# Designing an antibody Fv against Drosophila TMA16

The target is translation machinery-associated protein 16 homolog from Drosophila melanogaster.

Target sequence: MTNLRKELEKCKHPNSRKTKALGKKARRQNNKHKVRLGHAIKSNITGEKLSWFLGQIDEGRTEPLRPQELEDLIELYFTRFDEELEQINLKQSIGKHRANQHAARKDVITMTLEKERNEFRTGGLELMNLCDPLKLKMLRDWDGSALSVQHLKLDLVSYNMLQRLKEQSKKKETSEQMET

Starting Fv, with heavy (H:) and light (L:) chains each numbered sequentially: VH: EVQLVETGGGVVQPGRSLRLSCAASGFTFSSYAMHWVRQAPGKGLEWYAVISYDGSNKYYARSVKGRFTISRDNSKNTLYLQMNSLRAEDTAVYYCAKDYDSEGMDVWGQGTTVTVSS VL: DVVMTQSPLSLSVTLGQPASISCRSSQSLVYSDGNTYLNWFQQRPGQSPRRLLYKVSNRDSGVPDRFSGSGSGTDFTLKISRVEADDVGVYYCMQGTHYPYTFGQGTKLEIK

Computed backbone of the complex, before any changes:
Amino acid sequence: MTNLRKELEKCKHPNSRKTKALGKKARRQNNKHKVRLGHAIKSNITGEKLSWFLGQIDEGRTEPLRPQELEDLIELYFTRFDEELEQINLKQSIGKHRANQHAARKDVITMTLEKERNEFRTGGLELMNLCDPLKLKMLRDWDGSALSVQHLKLDLVSYNMLQRLKEQSKKKETSEQMET
Amino acid sequence: EVQLVETGGGVVQPGRSLRLSCAASGFTFSSYAMHWVRQAPGKGLEWYAVISYDGSNKYYARSVKGRFTISRDNSKNTLYLQMNSLRAEDTAVYYCAKDYDSEGMDVWGQGTTVTVSS
Amino acid sequence: DVVMTQSPLSLSVTLGQPASISCRSSQSLVYSDGNTYLNWFQQRPGQSPRRLLYKVSNRDSGVPDRFSGSGSGTDFTLKISRVEADDVGVYYCMQGTHYPYTFGQGTKLEIK
Repeated sequence: MTNLRKELEKCKHPNSRKTKALGKKARRQNNKHKVRLGHAIKSNITGEKLSWFLGQIDEGRTEPLRPQELEDLIELYFTRFDEELEQINLKQSIGKHRANQHAARKDVITMTLEKERNEFRTGGLELMNLCDPLKLKMLRDWDGSALSVQHLKLDLVSYNMLQRLKEQSKKKETSEQMET
Repeated sequence: EVQLVETGGGVVQPGRSLRLSCAASGFTFSSYAMHWVRQAPGKGLEWYAVISYDGSNKYYARSVKGRFTISRDNSKNTLYLQMNSLRAEDTAVYYCAKDYDSEGMDVWGQGTTVTVSS
Repeated sequence: DVVMTQSPLSLSVTLGQPASISCRSSQSLVYSDGNTYLNWFQQRPGQSPRRLLYKVSNRDSGVPDRFSGSGSGTDFTLKISRVEADDVGVYYCMQGTHYPYTFGQGTKLEIK
């Protein structure tokens, strides 16, 4: 029973639609398939976020992300609403009779992004630290279910944490060069 | 009576330019977005460009971006399409159309024919 | 870009009989304001297009009530309850939810 359940969970891999890890094409694909904010249960919001990050990683990749790669993914995540915002701005500006009928949605997006950027620059975003190979494996083994999200041990990933990890990587590279 | 009349079509060689005009009457032109749509001979409709009521925002189909420019003069109730670097595949009837608050193109002109031929 | 697919592309109907045209979009046409910006146009031979319906089911002024629209999300239908001689022409669906606006391929309606 338990082994069969794990095998079925492994068959639901959100990573099968690999595109370029970073770039405009990945951003457009994510914007078109992103989950609506109106379904916000905390577990669902966290699950959708983790699924987004998992979807940016090559299906065959087993090595952890470098700190710069994770930082780049986080910055890409902040752009996930750019196409929707462009569409809202166009519709608001097109006809003179158009009221602020999209103001509530635009305000929610703006406030969400401001909160997330502030969290990233201070105490950290609640994510999995994909620079840790165990965390990457845990995310890949996750079945994509909102119910199972609570069993994932999340981290607080901040800008400062990533800068420290970059410095550690530079020191490690220098030591390896000296040994050779 | 709301009316749109396109002018400026004709026969031109590839690589040349044309400017289409759309004269509007019977409504407050400066309150509405305007569109350009084309129809190649024997083919379907293809949307190409929109300009906001005050001219401050524009959007183009990828196939014409950089070659075509939509503009308007609200004091003359006139919409324009500047077409540069014309190609044979630009041969079509060109329609202007009035938009009402993103509810689609409710009024269309009669069209003007552009033929790009060497 | 949103792909709009019409079916059938050609339709031959006996005068007085019903006609039905299907339109499917590659993405949902429900906008964040709750509206669905799906329109239908008629182009009679030698004429410019004329809007028939907007926002799925709203008829424009002067459009007979034998024209009706239905559907939601990605699947839409134009129905003509009793085809008349003046209905000959090409019918297009168009989406205005996403820029760029896109049309279906058109459905040619003929009388048998």

All structures and binding effects described here come from computation rather than experiment.

## Trial 1

The swaps are S to T at position H:31, G to E at L:96 and Y to V at L:99. This variant is predicted to be a poorer binder than the starting design, which remains the baseline.

In the baseline, H:S31 hydrogen-bonds through its backbone to target K96, as L:G96 does to target K91, while L:Y99 lies against target Q87, L90 and K91. The variant cannot be placed reliably on the target, so its contacts offer no explanation.

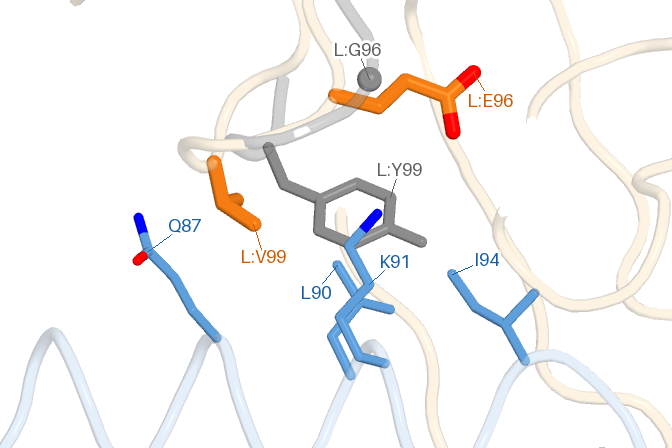
Y to V at L:99 and G to E at L:96, with old side chains gray, new ones orange, and target Q87, L90, K91 and I94 blue. Throughout, dashed lines are the polar contacts of just the one model drawn; the discussion ignores those that don't recur across predictions.

## Trial 2

Swapping S to T at position L:32 and H to R at L:98 is predicted to enhance affinity slightly. Both swaps enter the baseline.

L:H98 only grazes target Q87, whereas the longer, positive arginine rests against it and forms a salt bridge with target E83. L:32 gives up a marginal contact with target R105, and H:D101 loses its backbone hydrogen bond to target R98. The new charge pair may explain the gain, but neither swap is tested alone.

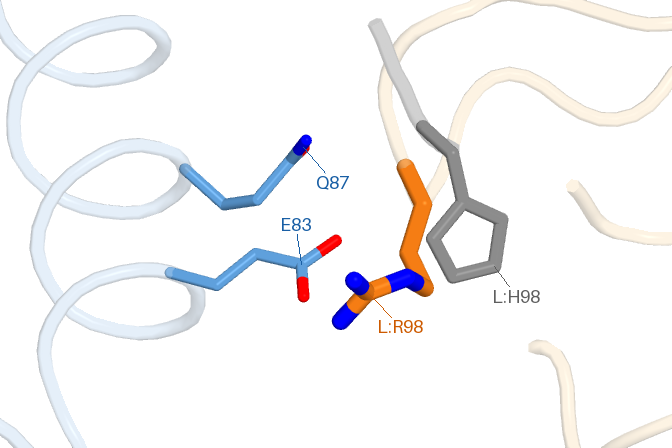
H to R at L:98, with target E83 and Q87.

## Trial 3

The computed effect of A to G at position H:33 with T to R at L:32 is slightly detrimental. The baseline stands.

H:G33 trades packing against target I94 for a backbone hydrogen bond with it. Where threonine has no stable contact, L:R32 forms a salt bridge with target E84 but also presses against target R105. Repulsion between the two arginines may outweigh that bridge.

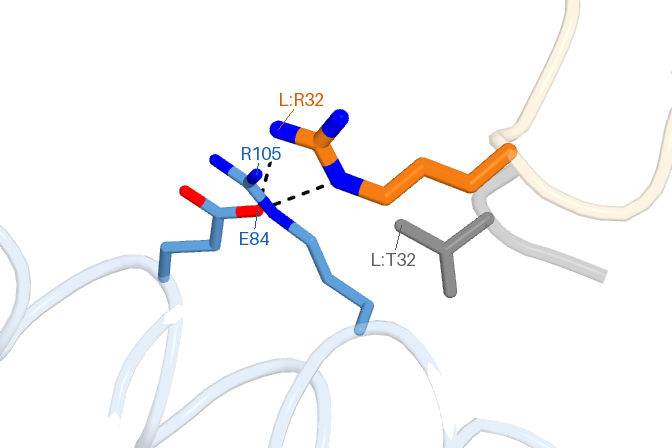
T to R at L:32, with target E84 and R105.

## Trial 4

With A to G at position H:33 alone, predicted binding comes out stronger than for the baseline. The swap is carried forward.

Removing the methyl group probably lets target I94 approach closely enough for the backbone hydrogen bond that again replaces packing. H:S31 also gains packing against target K96, L:Y99 against target K91, and H:D101 recovers its bond to target R98. Since glycine helps by itself, L:R32 appears to be the liability in trial 3.

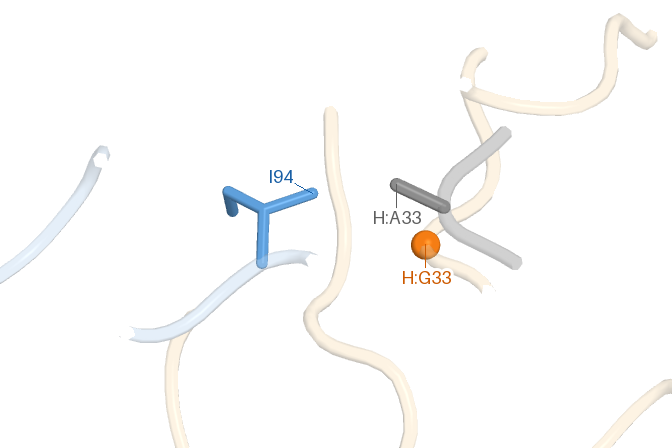
A to G at H:33, with target I94.

## Trial 5

The swaps are Y to L at position H:53, S to V at H:102 and Y to Q at L:99. The modeled complex suggests that they loosen binding greatly, and none is kept.

H:Y53 covers target I94, G95, K96 and A99. Leucine covers only the first, and its backbone bond shifts from target I94 to S93. H:S31 and H:G33 lose their backbone bonds to this stretch too. H:V102 packs against target K91 without serine's hydrogen bonds, and L:Q99 loses packing against that lysine. Disrupted backbone pairing is a plausible cause, though no single swap can be blamed.

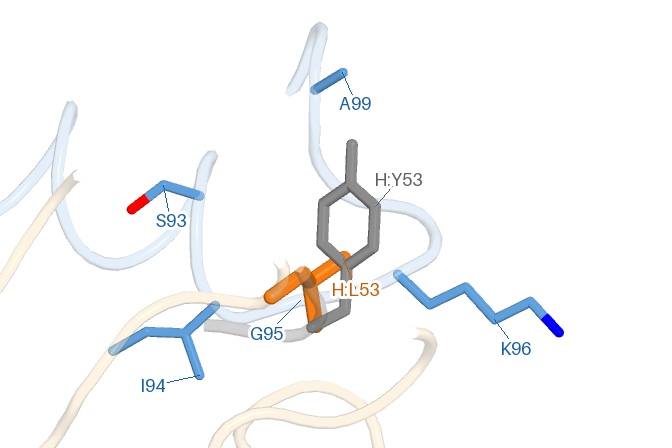
Y to L at H:53, with target S93, I94, G95, K96 and A99.

## Trial 6

The variant with S to N at position H:52, Y to L at H:100 and D to E at H:101 behaves in the model much like the baseline, which is retained.

H:N52 replaces packing against target S93 with hydrogen bonds, but H:N57 loses its hold on that serine and H:V50 leaves target I94. H:E101 adds contacts with target G95, H97 and R98, while neither residue at H:100 engages steadily. Gains and losses seem to cancel.

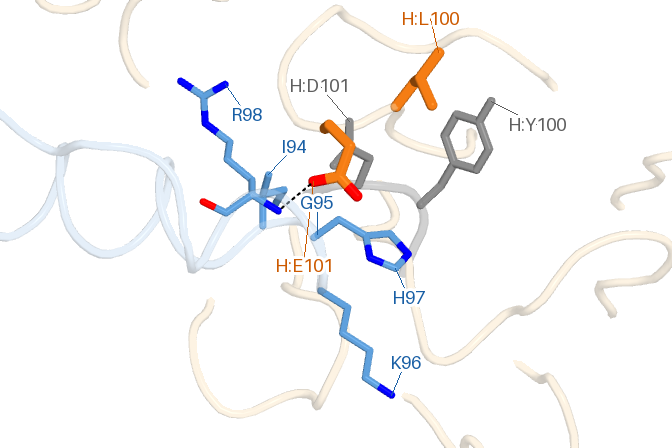
D to E at H:101 and Y to L at H:100, with target I94 through R98.

## Trial 7

On its own, D to E at position H:101 is predicted to preserve affinity. The baseline is unchanged.

Glutamate carries the same charge one methylene farther out and reaches target H97, while the backbone bond to target R98 persists. The added packing apparently contributes little.

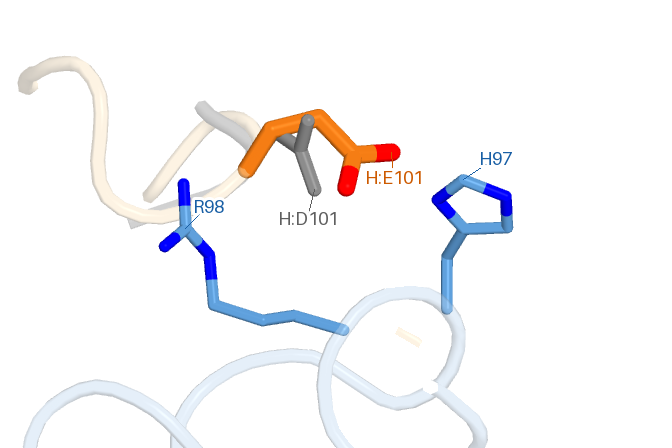
D to E at H:101, with target H97 and R98.

## Trial 8

The swaps are Y to L at position H:100, D to P at H:101 and S to G at H:102. Their computed effect is neutral, so they are set aside.

Target R98 changes partners: it loses hydrogen bonds with H:101 and L:Y37, rests against the proline, bonds to the H:L100 backbone and forms a salt bridge with H:D99. Glycine gives up serine's contacts with target K91, which may offset any benefit.

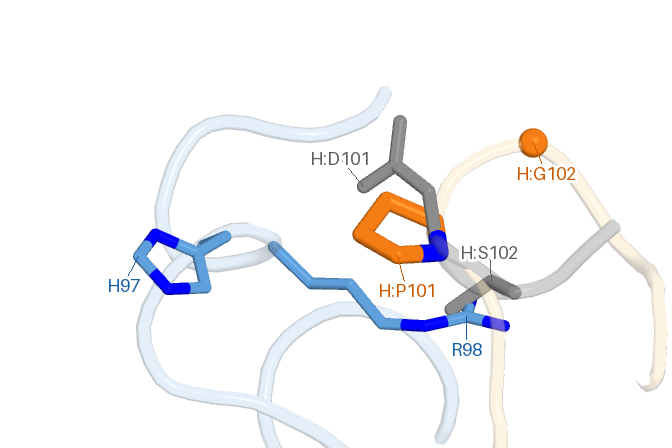
D to P at H:101 and S to G at H:102, with target H97 and R98 and the old binder overlaid on the new pose.

## Trial 9

With D to P at position H:101 and S to D at H:102, predicted binding comes out stronger. This design becomes the baseline.

The H:101 backbone now bonds to target Q101 instead of target R98, which pairs with H:D99 and the H:Y100 backbone and releases L:Y37. H:Y32 gains packing against target H97. Target K91 loses contacts with H:102, L:Y31 and L:G96, and the new aspartate has no stable target partner.

Proline restricts backbone motion, so the benefit may come from reshaping CDR-H3. However, trial 8 also has proline and the H:D99 bridge without a gain, so the neighboring residues seem to matter.

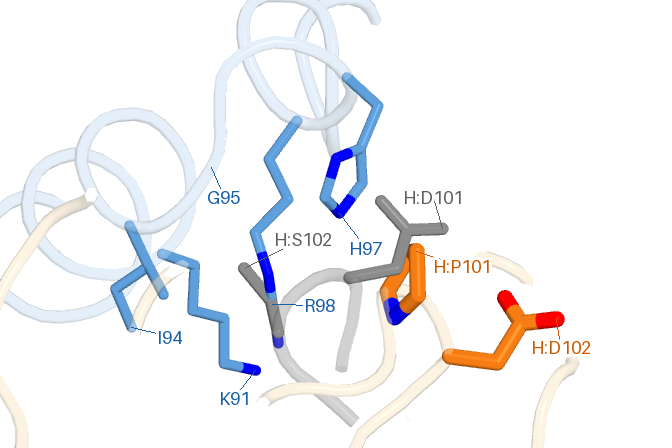
D to P at H:101 and S to D at H:102, with target K91, I94, G95, H97 and R98.

## Trial 10

The swaps are P to D at position H:101, D to S at H:102 and Y to F at L:31. Modeling suggests that they loosen binding greatly, and the baseline stays.

H:D101 forms a salt bridge with target R98, but that arginine loses H:E103 and the H:Y100 backbone. H:S102 makes only glancing contacts. Lacking a hydroxyl, L:F31 forfeits a hydrogen bond to target E84 while adding packing against target Q87, I88 and K91. Both the loop reversal and the lost hydroxyl may contribute.

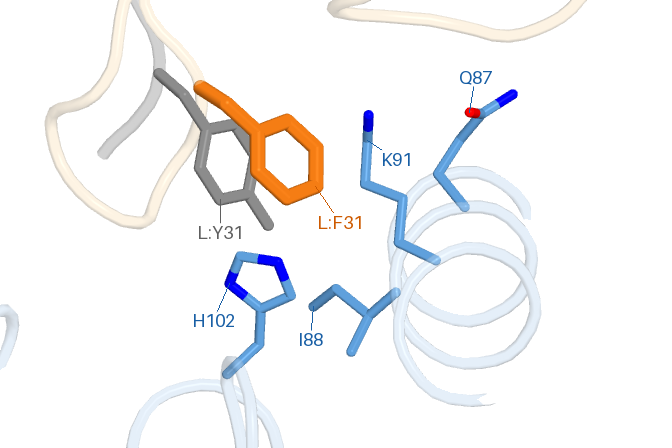
Y to F at L:31, with target Q87, I88, K91 and H102 and the old binder overlaid on the new pose.

## Trial 11

The variant with Y to L at position H:100, D to S at H:102 and K to E at L:55 is predicted to bind about as well as the baseline. It is not adopted.

H:100 holds target R98 through its backbone, which leucine can also do. Neither H:102 nor L:55 has a lasting target contact before or after, which may explain why their charge changes are tolerated.

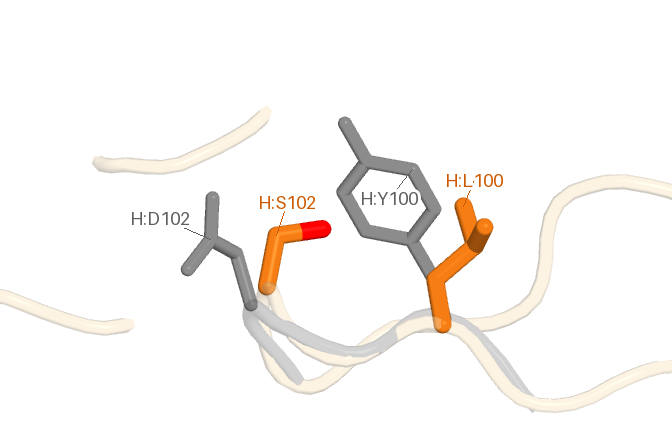
Y to L at H:100 and D to S at H:102, with the old binder overlaid on the new pose and no target residue near enough to draw.

## Trial 12

Swapping Y to L at position H:100, D to S at H:102 and E to Y at H:103 is predicted to reduce affinity. The baseline holds.

The first two positions behave as in trial 11, which points to H:103. Glutamate there forms salt bridges with target K91 and R98 and a hydrogen bond with target Q101. Tyrosine packs against all three and bonds to target H102, but a neutral ring probably cannot replace a carboxylate between two positive charges.

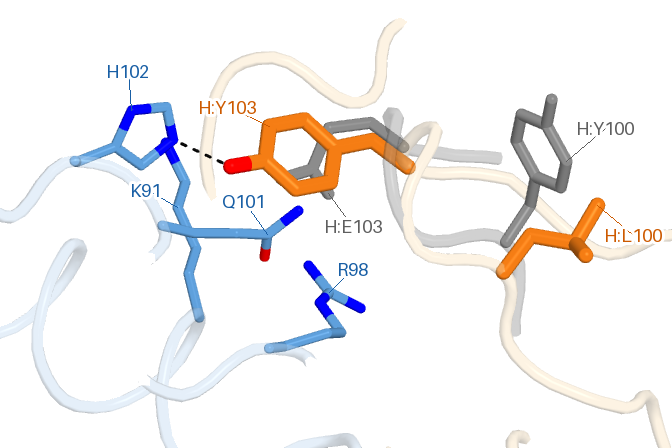
E to Y at H:103 and Y to L at H:100, with target K91, R98, Q101 and H102.

## Trial 13

The swaps are P to S at position H:101, E to T at H:103 and R to T at L:98. Their computed effect is detrimental, and they are discarded.

The H:101 backbone switches from target Q101 to H97 and R98, and H:Y100 loses its bond to that arginine. L:98 is at the edge of contact with either side chain. Short, uncharged H:T103 loses both salt bridges, a likely cause that agrees with trial 12 but is not isolated.

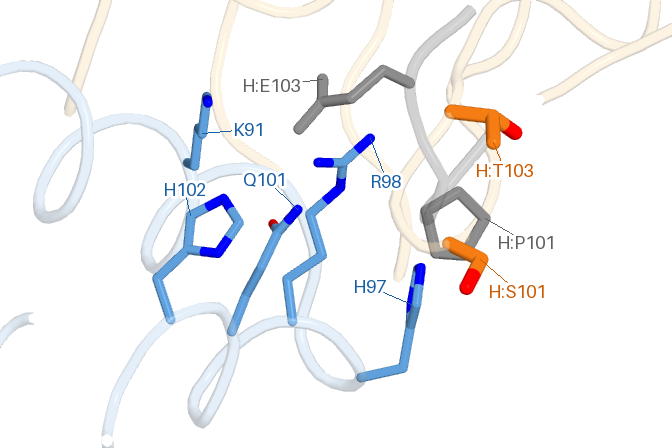
E to T at H:103 and P to S at H:101, with target K91, H97, R98, Q101 and H102.

## Trial 14

With S to Y at position H:31, predicted binding comes out about equal to the baseline. Serine stays.

Both residues pack against target K96 and pair with its backbone, so the ring seems to add little. Elsewhere, new packing, including H:P101 against target R98, accompanies losses such as the bridge from H:E103 to target K91.

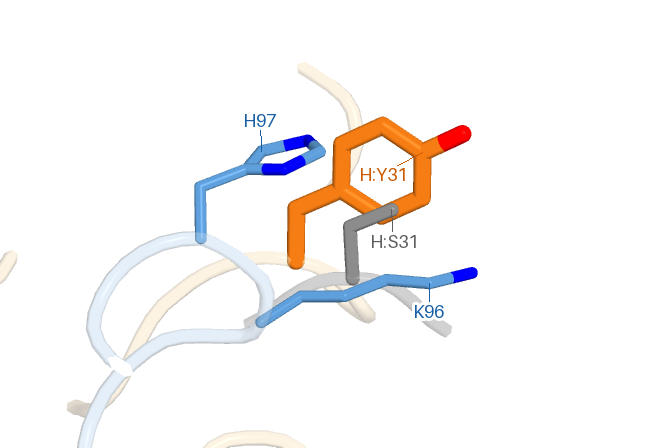
S to Y at H:31, with target K96 and H97.

## The final design and what the target favors

The best design is that of trial 9: VH: EVQLVETGGGVVQPGRSLRLSCAASGFTFSSYGMHWVRQAPGKGLEWYAVISYDGSNKYYARSVKGRFTISRDNSKNTLYLQMNSLRAEDTAVYYCAKDYPDEGMDVWGQGTTVTVSS VL: DVVMTQSPLSLSVTLGQPASISCRSSQSLVYTDGNTYLNWFQQRPGQSPRRLLYKVSNRDSGVPDRFSGSGSGTDFTLKISRVEADDVGVYYCMQGTRYPYTFGQGTKLEIK

It carries H:G33, H:P101, H:D102, L:T32 and L:R98. It is predicted to bind far better than the start, with moderate confidence in the modeled interface.

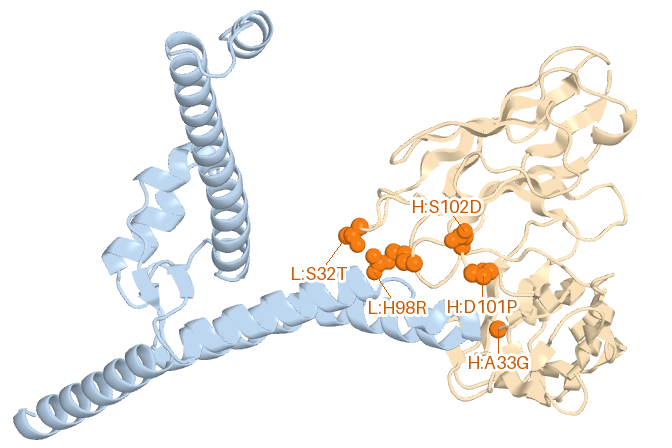
The final complex, with the target pale blue, the binder pale orange and side chains that differ from the start as orange spheres.

The predictions favor close backbone pairing with target I94 and K96 through H:31, H:33 and H:53. Glycine at H:33 is the only swap shown to help alone. They also favor acidic side chains at H:99 and H:103 around target R98, with H:E103 reaching target K91 as well. Proline at H:101 paired with aspartate at H:102 appears to support this arrangement.

Evidence from combined swaps favors keeping tyrosines at H:53 and L:99 for packing along target L90 to K96, and at L:31 for a hydrogen bond to target E84. L:T32 with L:R98 brings a slight predicted gain, although the bridge to target E83 does not persist in the final model.

H:31 accepts tyrosine and H:100 accepts leucine, probably because both bond through the backbone. The predictions argue against arginine at L:32 beside target R105, against a neutral residue at H:103, and against added contacts that displace existing backbone bonds or salt bridges.